# Minibinder substitutions against a DUF35 domain-containing protein

The target was a DUF35 domain-containing protein from Planctomycetales.

Target sequence: MDQRTVARLYFQSRSDDKVVVQIPGTNYQLHLKTTGTVEPTPQGRVRGVIRCSVWKVDFVSAGGAYIEPVYGRPRRVQGHVIGSLESGNSIIVDVQNQPIVADLPDRWQASEIAEGTKVGLDVYEGATFEAAPAAASV

Starting binder sequence: SEAEANNILDNMQDIALKEGKLSEFTKWQDIYFKVLANGGNTDALTPEERALYEELMRKVAQQ

Predicted starting complex, target first:
């Protein structure tokens, strides 16, 4: 597992196919789909990969880093690119000090979007959270 | 161990939150992973990175 993709979040709730997680230090509560076991620590922490599928890429020059909406499933993610995945057409975006893996549409290559680029991404329904195994390490 | 590493990273995130330095946590994480990749020694760190690493580990130990 690429450690650059691991988000460190607070657990809020779990239903059958969904988890709600909070970004530390913010009011964000993200509603994400999950199929695996999500076991928070006794302190209420969860670690895992947030993944979304992008349908529109904007290159932005102004504005902050944010996820829209603050409560609910992500519809838009805006932040800075901190890397890409070798095995996919994906970029890793830092937003609210958490990494989000963003799978790009076919018309974009991840190699075209440099680290440090500020992007605004519109994303499809169905963003996921995959809990990291307890044994994940460098 | 991996459990120890994740516990240390969680404590570092807590420190970053308490000190209003969440924006620096990614750098702190990268420094820590460099140390882990080198068998726990700080030889791969710059002097500035080493000073920061040592301070962070001291703070983690105090929690």
């Amino acid at each position: 597992m690429d450690q650059r993709t691991v988000a460190r979040l607070y657990f809020q709730s779990r239903s059958d196919d969904k988890v709600v997680v909070q970004i530390p230090g913010t009011n964000y509560q993200l509603h994400l789909k999950t199929t695996g076991t999500v076991e928070p620590t006794p302190q209420g922490r969860v670690r895992g990969v947030i993944r979304c599928s992008v349908w529109k890429v904007d290159f932005v020059s102004a504005g902050g880093a944010y996820i829209e909406p603050v409560y609910g499933r992500p519809r838009r993610v805006q932040g800075h690119v901190i890397g890409s995945l070798e095995s996919g057409n994906s970029i890793i975006v830092d937003v609210q000090n958490q990494p989000i893996v963003a799978d790009l549409p076919d018309r974009w290559q991840a190699s075209e979007i440099a680290e440090g680029t500020k992007v605004g991404l519109d994303v499809y329904e169905g963003a996921t959270f995959e809990a990291a195994p307890a044994a994940a390490s460098v | 161990s991996e459990a120890e590493a994740n516990n240390i990273l969680d404590n570092m995130q807590d420190i970053a939150l308490k000190e209003g330095k969440l924006s620096e946590f990614t750098k702190w994480q990268d420094i820590y992973f460099k140390v882990l990749a080198n068998g726990g020694n700080t030889d791969a760190l710059t002097p500035e990175e080493r000073a920061l690493y040592e301070e962070l580990m001291r703070k983690v130990a105090q929690q």

All structures and effects described here came from computational predictions of the interface, and none was measured.

## Asn6 to Gln and Leu9 to Tyr

Changing Asn6 to Gln and Leu9 to Tyr, both in the binder's first helix, made predicted affinity much lower than in the starting design. Asn6 had hydrogen-bonded to the target's Arg8 and rested against its Arg47, while Leu9 lay against Arg8. The mutant could not be placed reliably on the target. Two larger side chains may have crowded Arg8, but their effects could not be separated, and neither was kept.

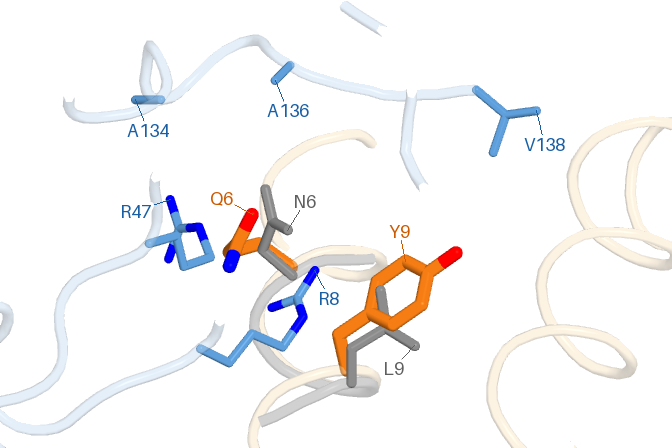
Asn6 to Gln and Leu9 to Tyr overlaid on the earlier pose near target Arg8 and Arg47, with old side chains gray, new ones orange and target residues blue. In every panel, a dashed line is a polar contact in that particular model; the description keeps to bonds found in a majority of the models.

## Leu9 to Tyr and Asp14 to Glu

Pairing Leu9 to Tyr with Asp14 to Glu gave a far poorer predicted binder, and the starting design stayed in place. Asp14, also in the first helix, had formed a salt bridge with the target's Arg45, which Glu could in principle preserve. Again no dependable pose emerged. Suspicion fell on the bulky Tyr shared by both mutants, although it was never tested alone.

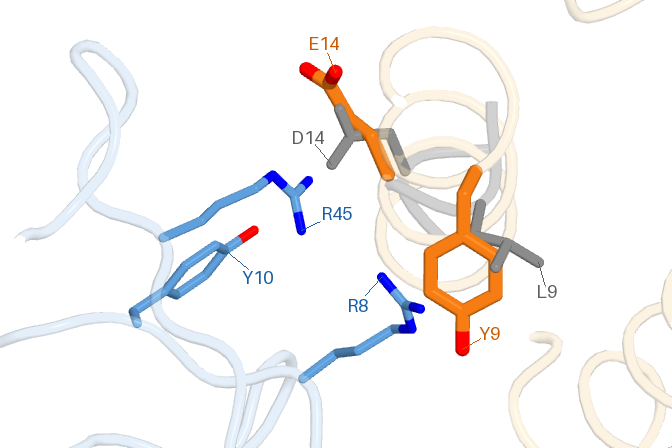
Leu9 to Tyr and Asp14 to Glu overlaid on the earlier pose, with target Arg8, Tyr10 and Arg45.

## Leu36 to Phe

Leu36 to Phe, in the second helix, was predicted to be tolerated, with essentially no change. Neither side chain touched the target consistently, so the ring apparently had nothing to add. The substitution was not carried forward.

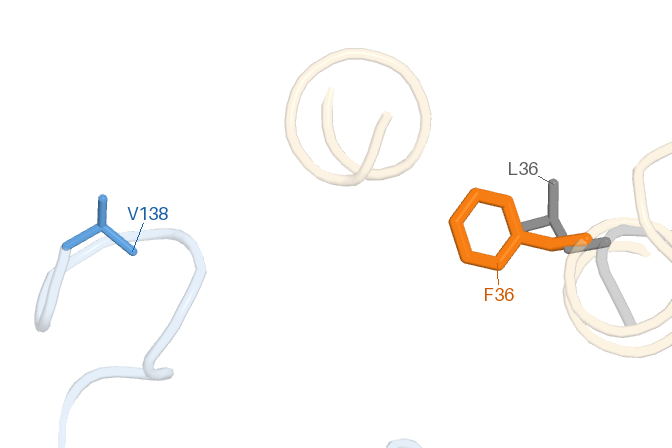
Leu36 to Phe, shown with target Val138.

## Asn6 to Ser and Leu17 to Glu

Predicted affinity was much higher with Asn6 to Ser and Leu17 to Glu together, and this mutant became the best design so far. Where Asn6 had hydrogen-bonded to the target's Arg8 and leaned on Arg47, Ser6 hydrogen-bonded to both and also reached Arg8 through its own backbone. Leu17, farther along the first helix, had only grazed the target's Tyr10 and Gly25. Glu17 lay against Tyr10, hydrogen-bonded to it and formed a salt bridge with the target's Arg45.

The pose also shifted. Binder Glu2 gained a hydrogen bond to the backbone of target Met1, Leu9 met target Gln3, and Leu22 met target Pro24, while Asp10 no longer rested on Arg45. A small hydroxyl and an extra carboxylate both plausibly suited this arginine-rich surface, but the gain could be credited only to the pair.

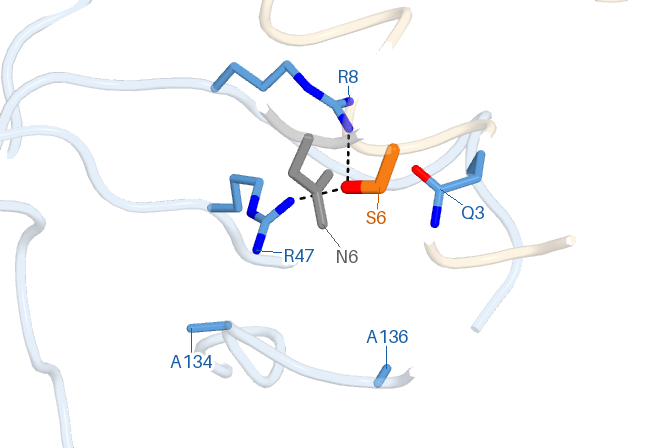
Asn6 to Ser, shown with target Gln3, Arg8 and Arg47.

## Gln13 to Tyr

The substitution Gln13 to Tyr was predicted to be severely damaging and was dropped. From the first helix, Gln13 had lain against the target's Arg8 and hydrogen-bonded to its backbone and to Arg45. With Tyr, the binder had no reliable placement. A rigid ring probably could not reproduce the fit and bonding of the slender amide.

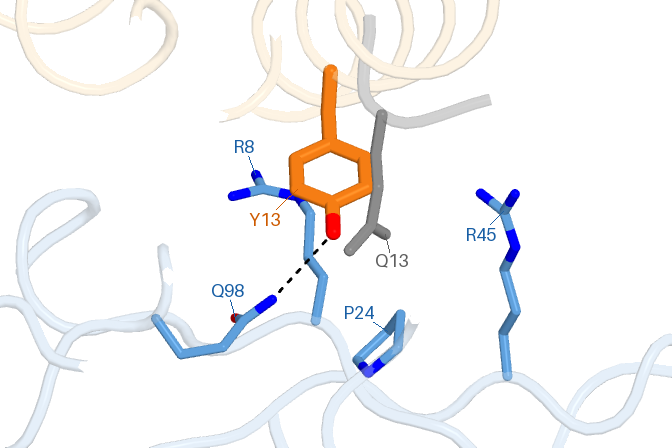
Gln13 to Tyr, shown with target Arg8, Pro24, Arg45 and Gln98.

## Glu2 to Asp and Asp10 to Asn

A mutant carrying Glu2 to Asp and Asp10 to Asn was a much poorer predicted binder than the best design so far and was set aside. Glu2 had bonded to the backbone of the target's Met1, and Asp10 had formed salt bridges with its Arg8 and Arg47. The new pose was too uncertain to interpret. Removing the charge between two arginines was a likely cost, though shortening residue 2 may also have mattered.

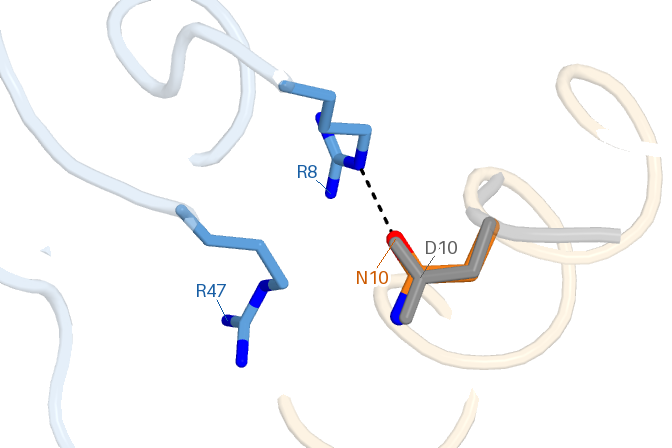
Asp10 to Asn, shown with target Arg8 and Arg47.

## Ala5 to Val

Ala5 to Val gave higher predicted affinity and was carried forward. Ala5, near the start of the first helix, had made no lasting contact, whereas Val5 packed against the target's Gln3. The added methyl groups seemed to supply enough reach to extend the interface.

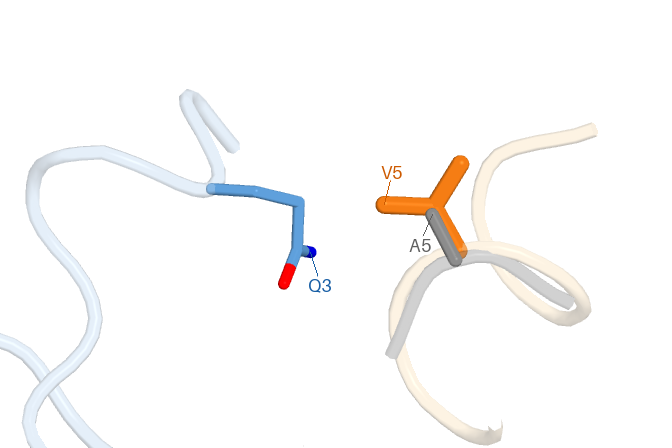
Ala5 to Val beside target Gln3.

## Gln13 to His and Glu17 to Gln

With Gln13 to His and Glu17 to Gln, predicted affinity was far lower, so neither was retained. Gln13 had fitted against the target's Arg8 and bonded to its backbone, while Glu17 had engaged target Tyr10 and Arg45. No trustworthy pose was found. His may have lacked the reach of Gln, and a neutral residue 17 could not form a salt bridge. Either or both could have been responsible.

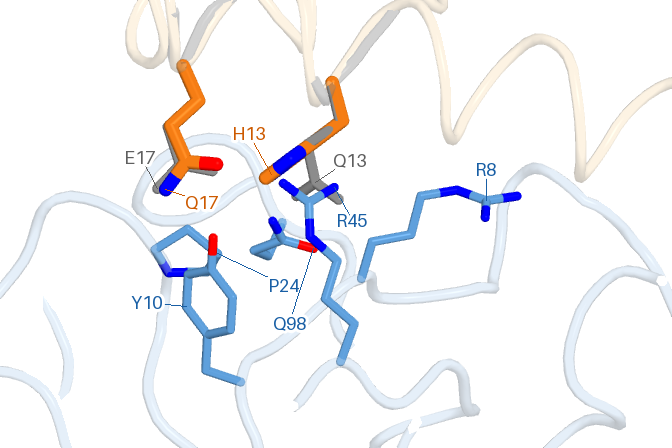
Gln13 to His and Glu17 to Gln overlaid on the earlier pose, with target Arg8, Tyr10, Pro24 and Arg45.

## Leu9 to Phe

Changing Leu9 to Phe produced a poorer predicted binder, and Leu stayed. The ring lay against the target's Arg8 as Leu had, but the backbone of binder Leu22 lost a hydrogen bond to target Asn97. Extra bulk may have altered how the binder sat, a reading consistent with both Tyr9 mutants.

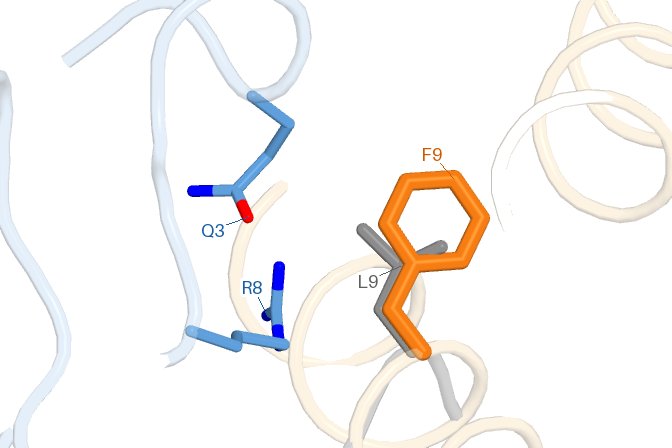
Leu9 to Phe, shown with target Gln3 and Arg8.

## Phe33 to Leu

Phe33 to Leu, in the second helix, was predicted to be highly damaging and was not kept. Phe33 had covered Gln3 and Arg4 in a helix of the target, but Leu reached only Gln3. Although binder Ser6 gained a hydrogen bond to Gln3, Phe25 came away from target Arg8, and Thr26 lost its packing and backbone hydrogen bond with target Asn97. These wider losses suggested that the broad ring helped seat the whole binder.

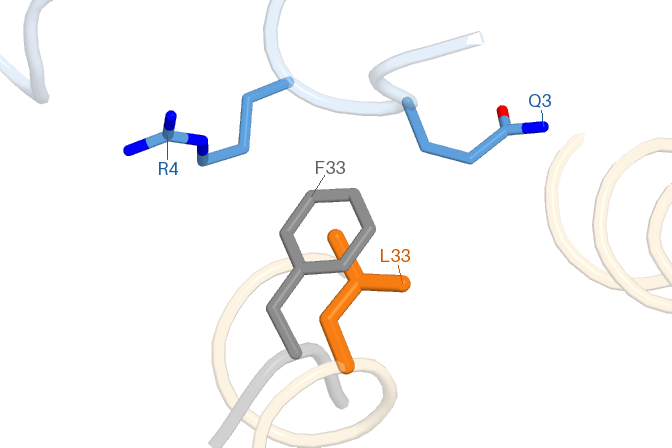
Phe33 to Leu beside target Gln3 and Arg4.

## Asp30 to Leu

The Asp30 to Leu mutant was a better predicted binder and took over as the best design so far. Asp30, in the second helix, had no consistent partner, while Leu30 settled against Ile82 on a target strand. The benefit could have come from this nonpolar contact, from removing a charge near a hydrophobic residue, or from both.

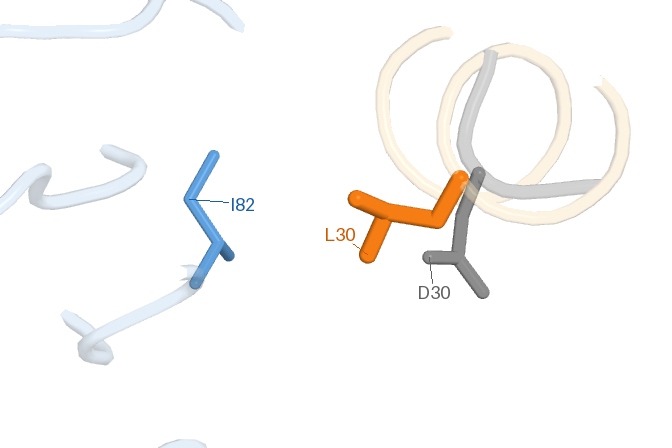
Asp30 to Leu beside target Ile82.

## Phe25 to Arg

Predicted affinity was lower after Phe25 to Arg, which was discarded. Phe25 had extended from the second helix to rest on the target's Arg8. Arg25 lay against target Asn97 and hydrogen-bonded to its backbone and to Gln98, but also brought a positive charge close to Arg8. Binder Gln13 lost its bond to the Arg8 backbone, and the backbones of Ser23 and Thr26 lost theirs to Asn97. The new bonds apparently did not make up for the repulsion and lost contacts.

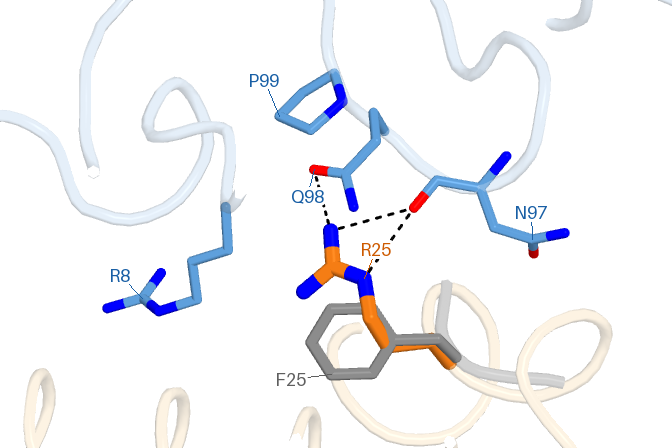
Phe25 to Arg, shown with target Arg8, Asn97, Gln98 and Pro99.

## Phe25 to Thr and Gln29 to Asp

Together, Phe25 to Thr and Gln29 to Asp were predicted to be very damaging, leaving the best design so far unchanged. Thr25 gave up the ring's contact with the target's Arg8 and only brushed its Asn97. Gln29, a helical turn away, had scarcely reached either residue, whereas Asp29 formed a salt bridge with Arg8.

Binder Ser6 gained a hydrogen bond to target Gln3, and the Leu9 backbone gained one to Arg8. However, Ser6 lost its bonds to Arg8, as did Asp10 its salt bridge. The new acid may have drawn Arg8 from its earlier partners, or the missing ring may have left it unsupported.

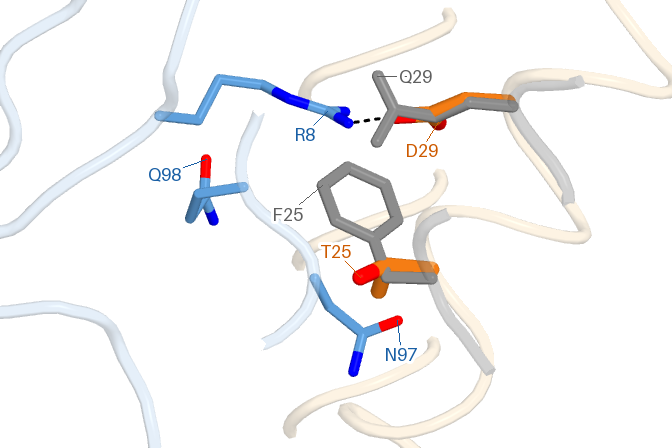
Phe25 to Thr and Gln29 to Asp, shown with target Arg8, Asn97 and Gln98.

## Phe33 to Ile

Phe33 to Ile made a much poorer predicted binder, so Phe remained. Ile still touched both Gln3 and Arg4 of the target, yet binder Ser6 lost its hydrogen bonds to target Arg8. As with Leu here, contacts elsewhere suffered, suggesting that the ring's size and shape mattered beyond its hydrophobicity.

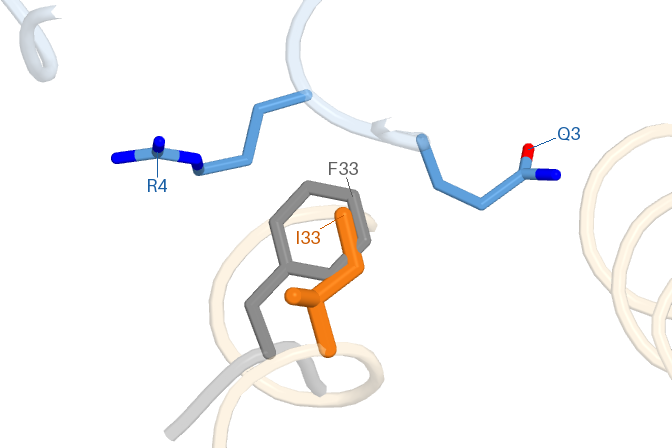
Phe33 to Ile beside target Gln3 and Arg4.

## Asp10 to Glu and Leu22 to Ile

Combining Asp10 to Glu with Leu22 to Ile left predicted affinity much lower, and both were dropped. Despite keeping its charge, Glu10 lost the salt bridges to target Arg8 and Arg47 and only skimmed Arg8 and Arg45. In the second helix, Ile22 kept the backbone bond to target Asn97 but lost Leu's contact with target Pro24.

Binder Gln13 also stopped packing against Arg8, and the backbones of Ser6 and Ser23 lost their bonds to Arg8 and Asn97, respectively. Side-chain length and branching both seemed relevant, though neither substitution was isolated.

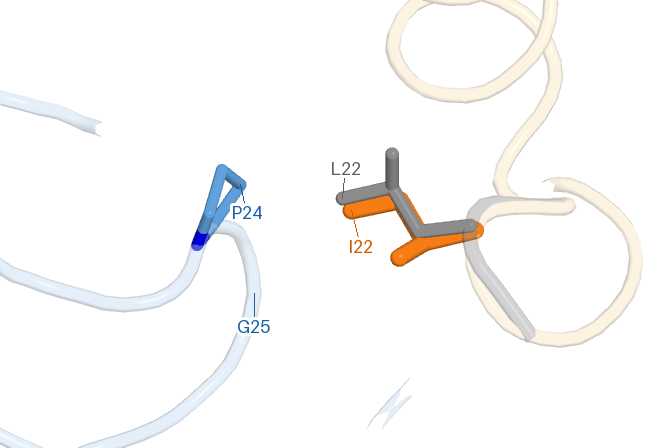
Leu22 to Ile, shown with target Pro24 and Gly25.

## Leu30 to Gln

Leu30 to Gln left predicted affinity about the same, and Leu was retained. Gln30 made only glancing contact with the target's Ile82 and Glu115, where Leu had packed against Ile82. That packing therefore looked dispensable. The earlier gain may have owed more to removing Asp, whose charge could have been unfavorable near Ile82 and the acidic Glu115.

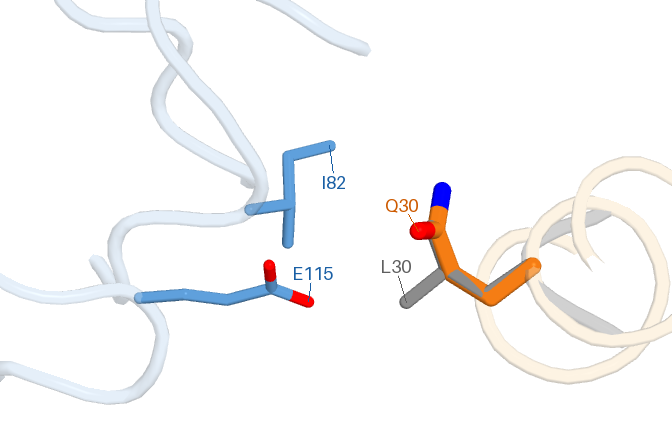
Leu30 to Gln, shown with target Ile82 and Glu115.

## Glu24 to Pro

The substitution Glu24 to Pro was predicted to be strongly damaging and was not adopted. Glu24 had only brushed the target's Asn97, Pro made no regular contact, and binder Thr26 even gained a hydrogen bond to the Asn97 backbone. The contacts did not explain the result. Proline may have strained the start of the second helix.

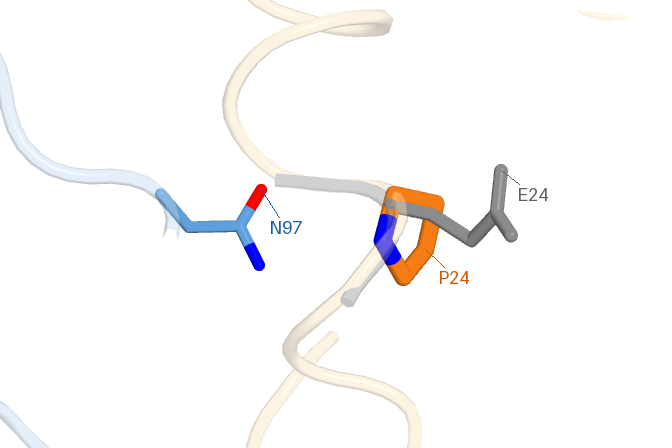
Glu24 to Pro, shown with target Asn97.

## Ser6 to Asn and Gln13 to Glu

Ser6 to Asn with Gln13 to Glu yielded a far poorer predicted binder, and the mutant was not taken further. Both original residues had hydrogen-bonded to the target's Arg8, with Gln13 also lying against it, and the mutant had no well-defined pose. Glu lacks the amide group with which Gln could donate a bond to the target's backbone. The return to Asn6 may have contributed too.

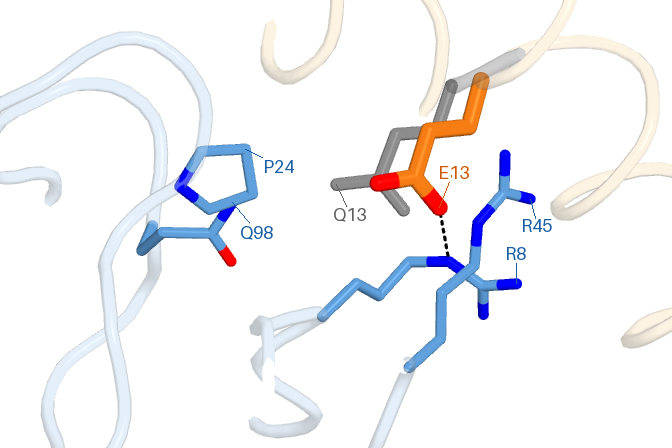
Gln13 to Glu, shown with target Arg8, Pro24, Arg45 and Gln98.

## The best design and what the predictions favored

The best design overall carried Ala5 to Val, Asn6 to Ser, Leu17 to Glu and Asp30 to Leu. Its interface was modelled with confidence, and its predicted affinity was much higher than that of the starting design.

Final binder sequence: SEAEVSNILDNMQDIAEKEGKLSEFTKWQLIYFKVLANGGNTDALTPEERALYEELMRKVAQQ

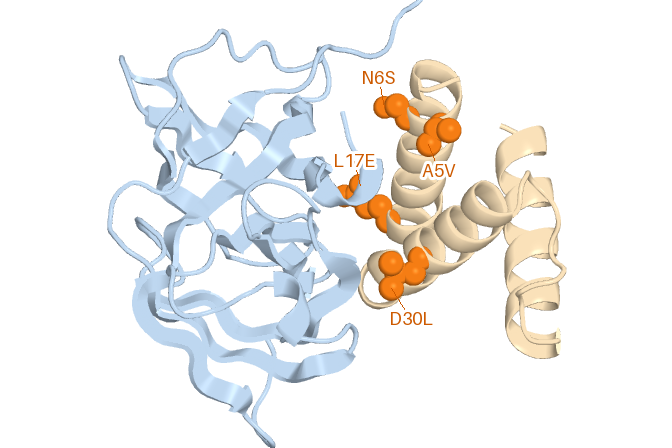
The whole final complex, with the target pale blue, the binder pale orange and side chains that differ from the start as orange spheres.

The predictions favored a binder that surrounded the target's Arg8, with hydrogen bonds from Ser6 and Gln13, a salt bridge from Asp10, and packing from Leu9 and Phe25. Acidic side chains suited the neighboring arginines: Asp10 also paired with target Arg47, and Asp14 and Glu17 with Arg45, while Glu17 reached Tyr10 as well. Evidence for positions 6, 10, 14 and 17 came only from paired substitutions.

Around this center, the predictions favored Val5 against target Gln3 and an aromatic ring at position 33 across Gln3 and Arg4. At the start of the second helix, Leu22 rested on target Pro24, the backbones of residues 22, 23 and 26 bonded to target Asn97, and Thr26 also engaged target Asp94. An uncharged side chain, Leu or Gln, served at position 30 near target Ile82.

The changes to avoid, according to the predictions, were rings at positions 9 and 13, a positive charge at 25, smaller aliphatic side chains at 33 and proline at 24. Even conservative substitutions around Arg8 warranted caution, and a new hydrogen bond or salt bridge brought no predicted gain when the existing bonds to that arginine were lost.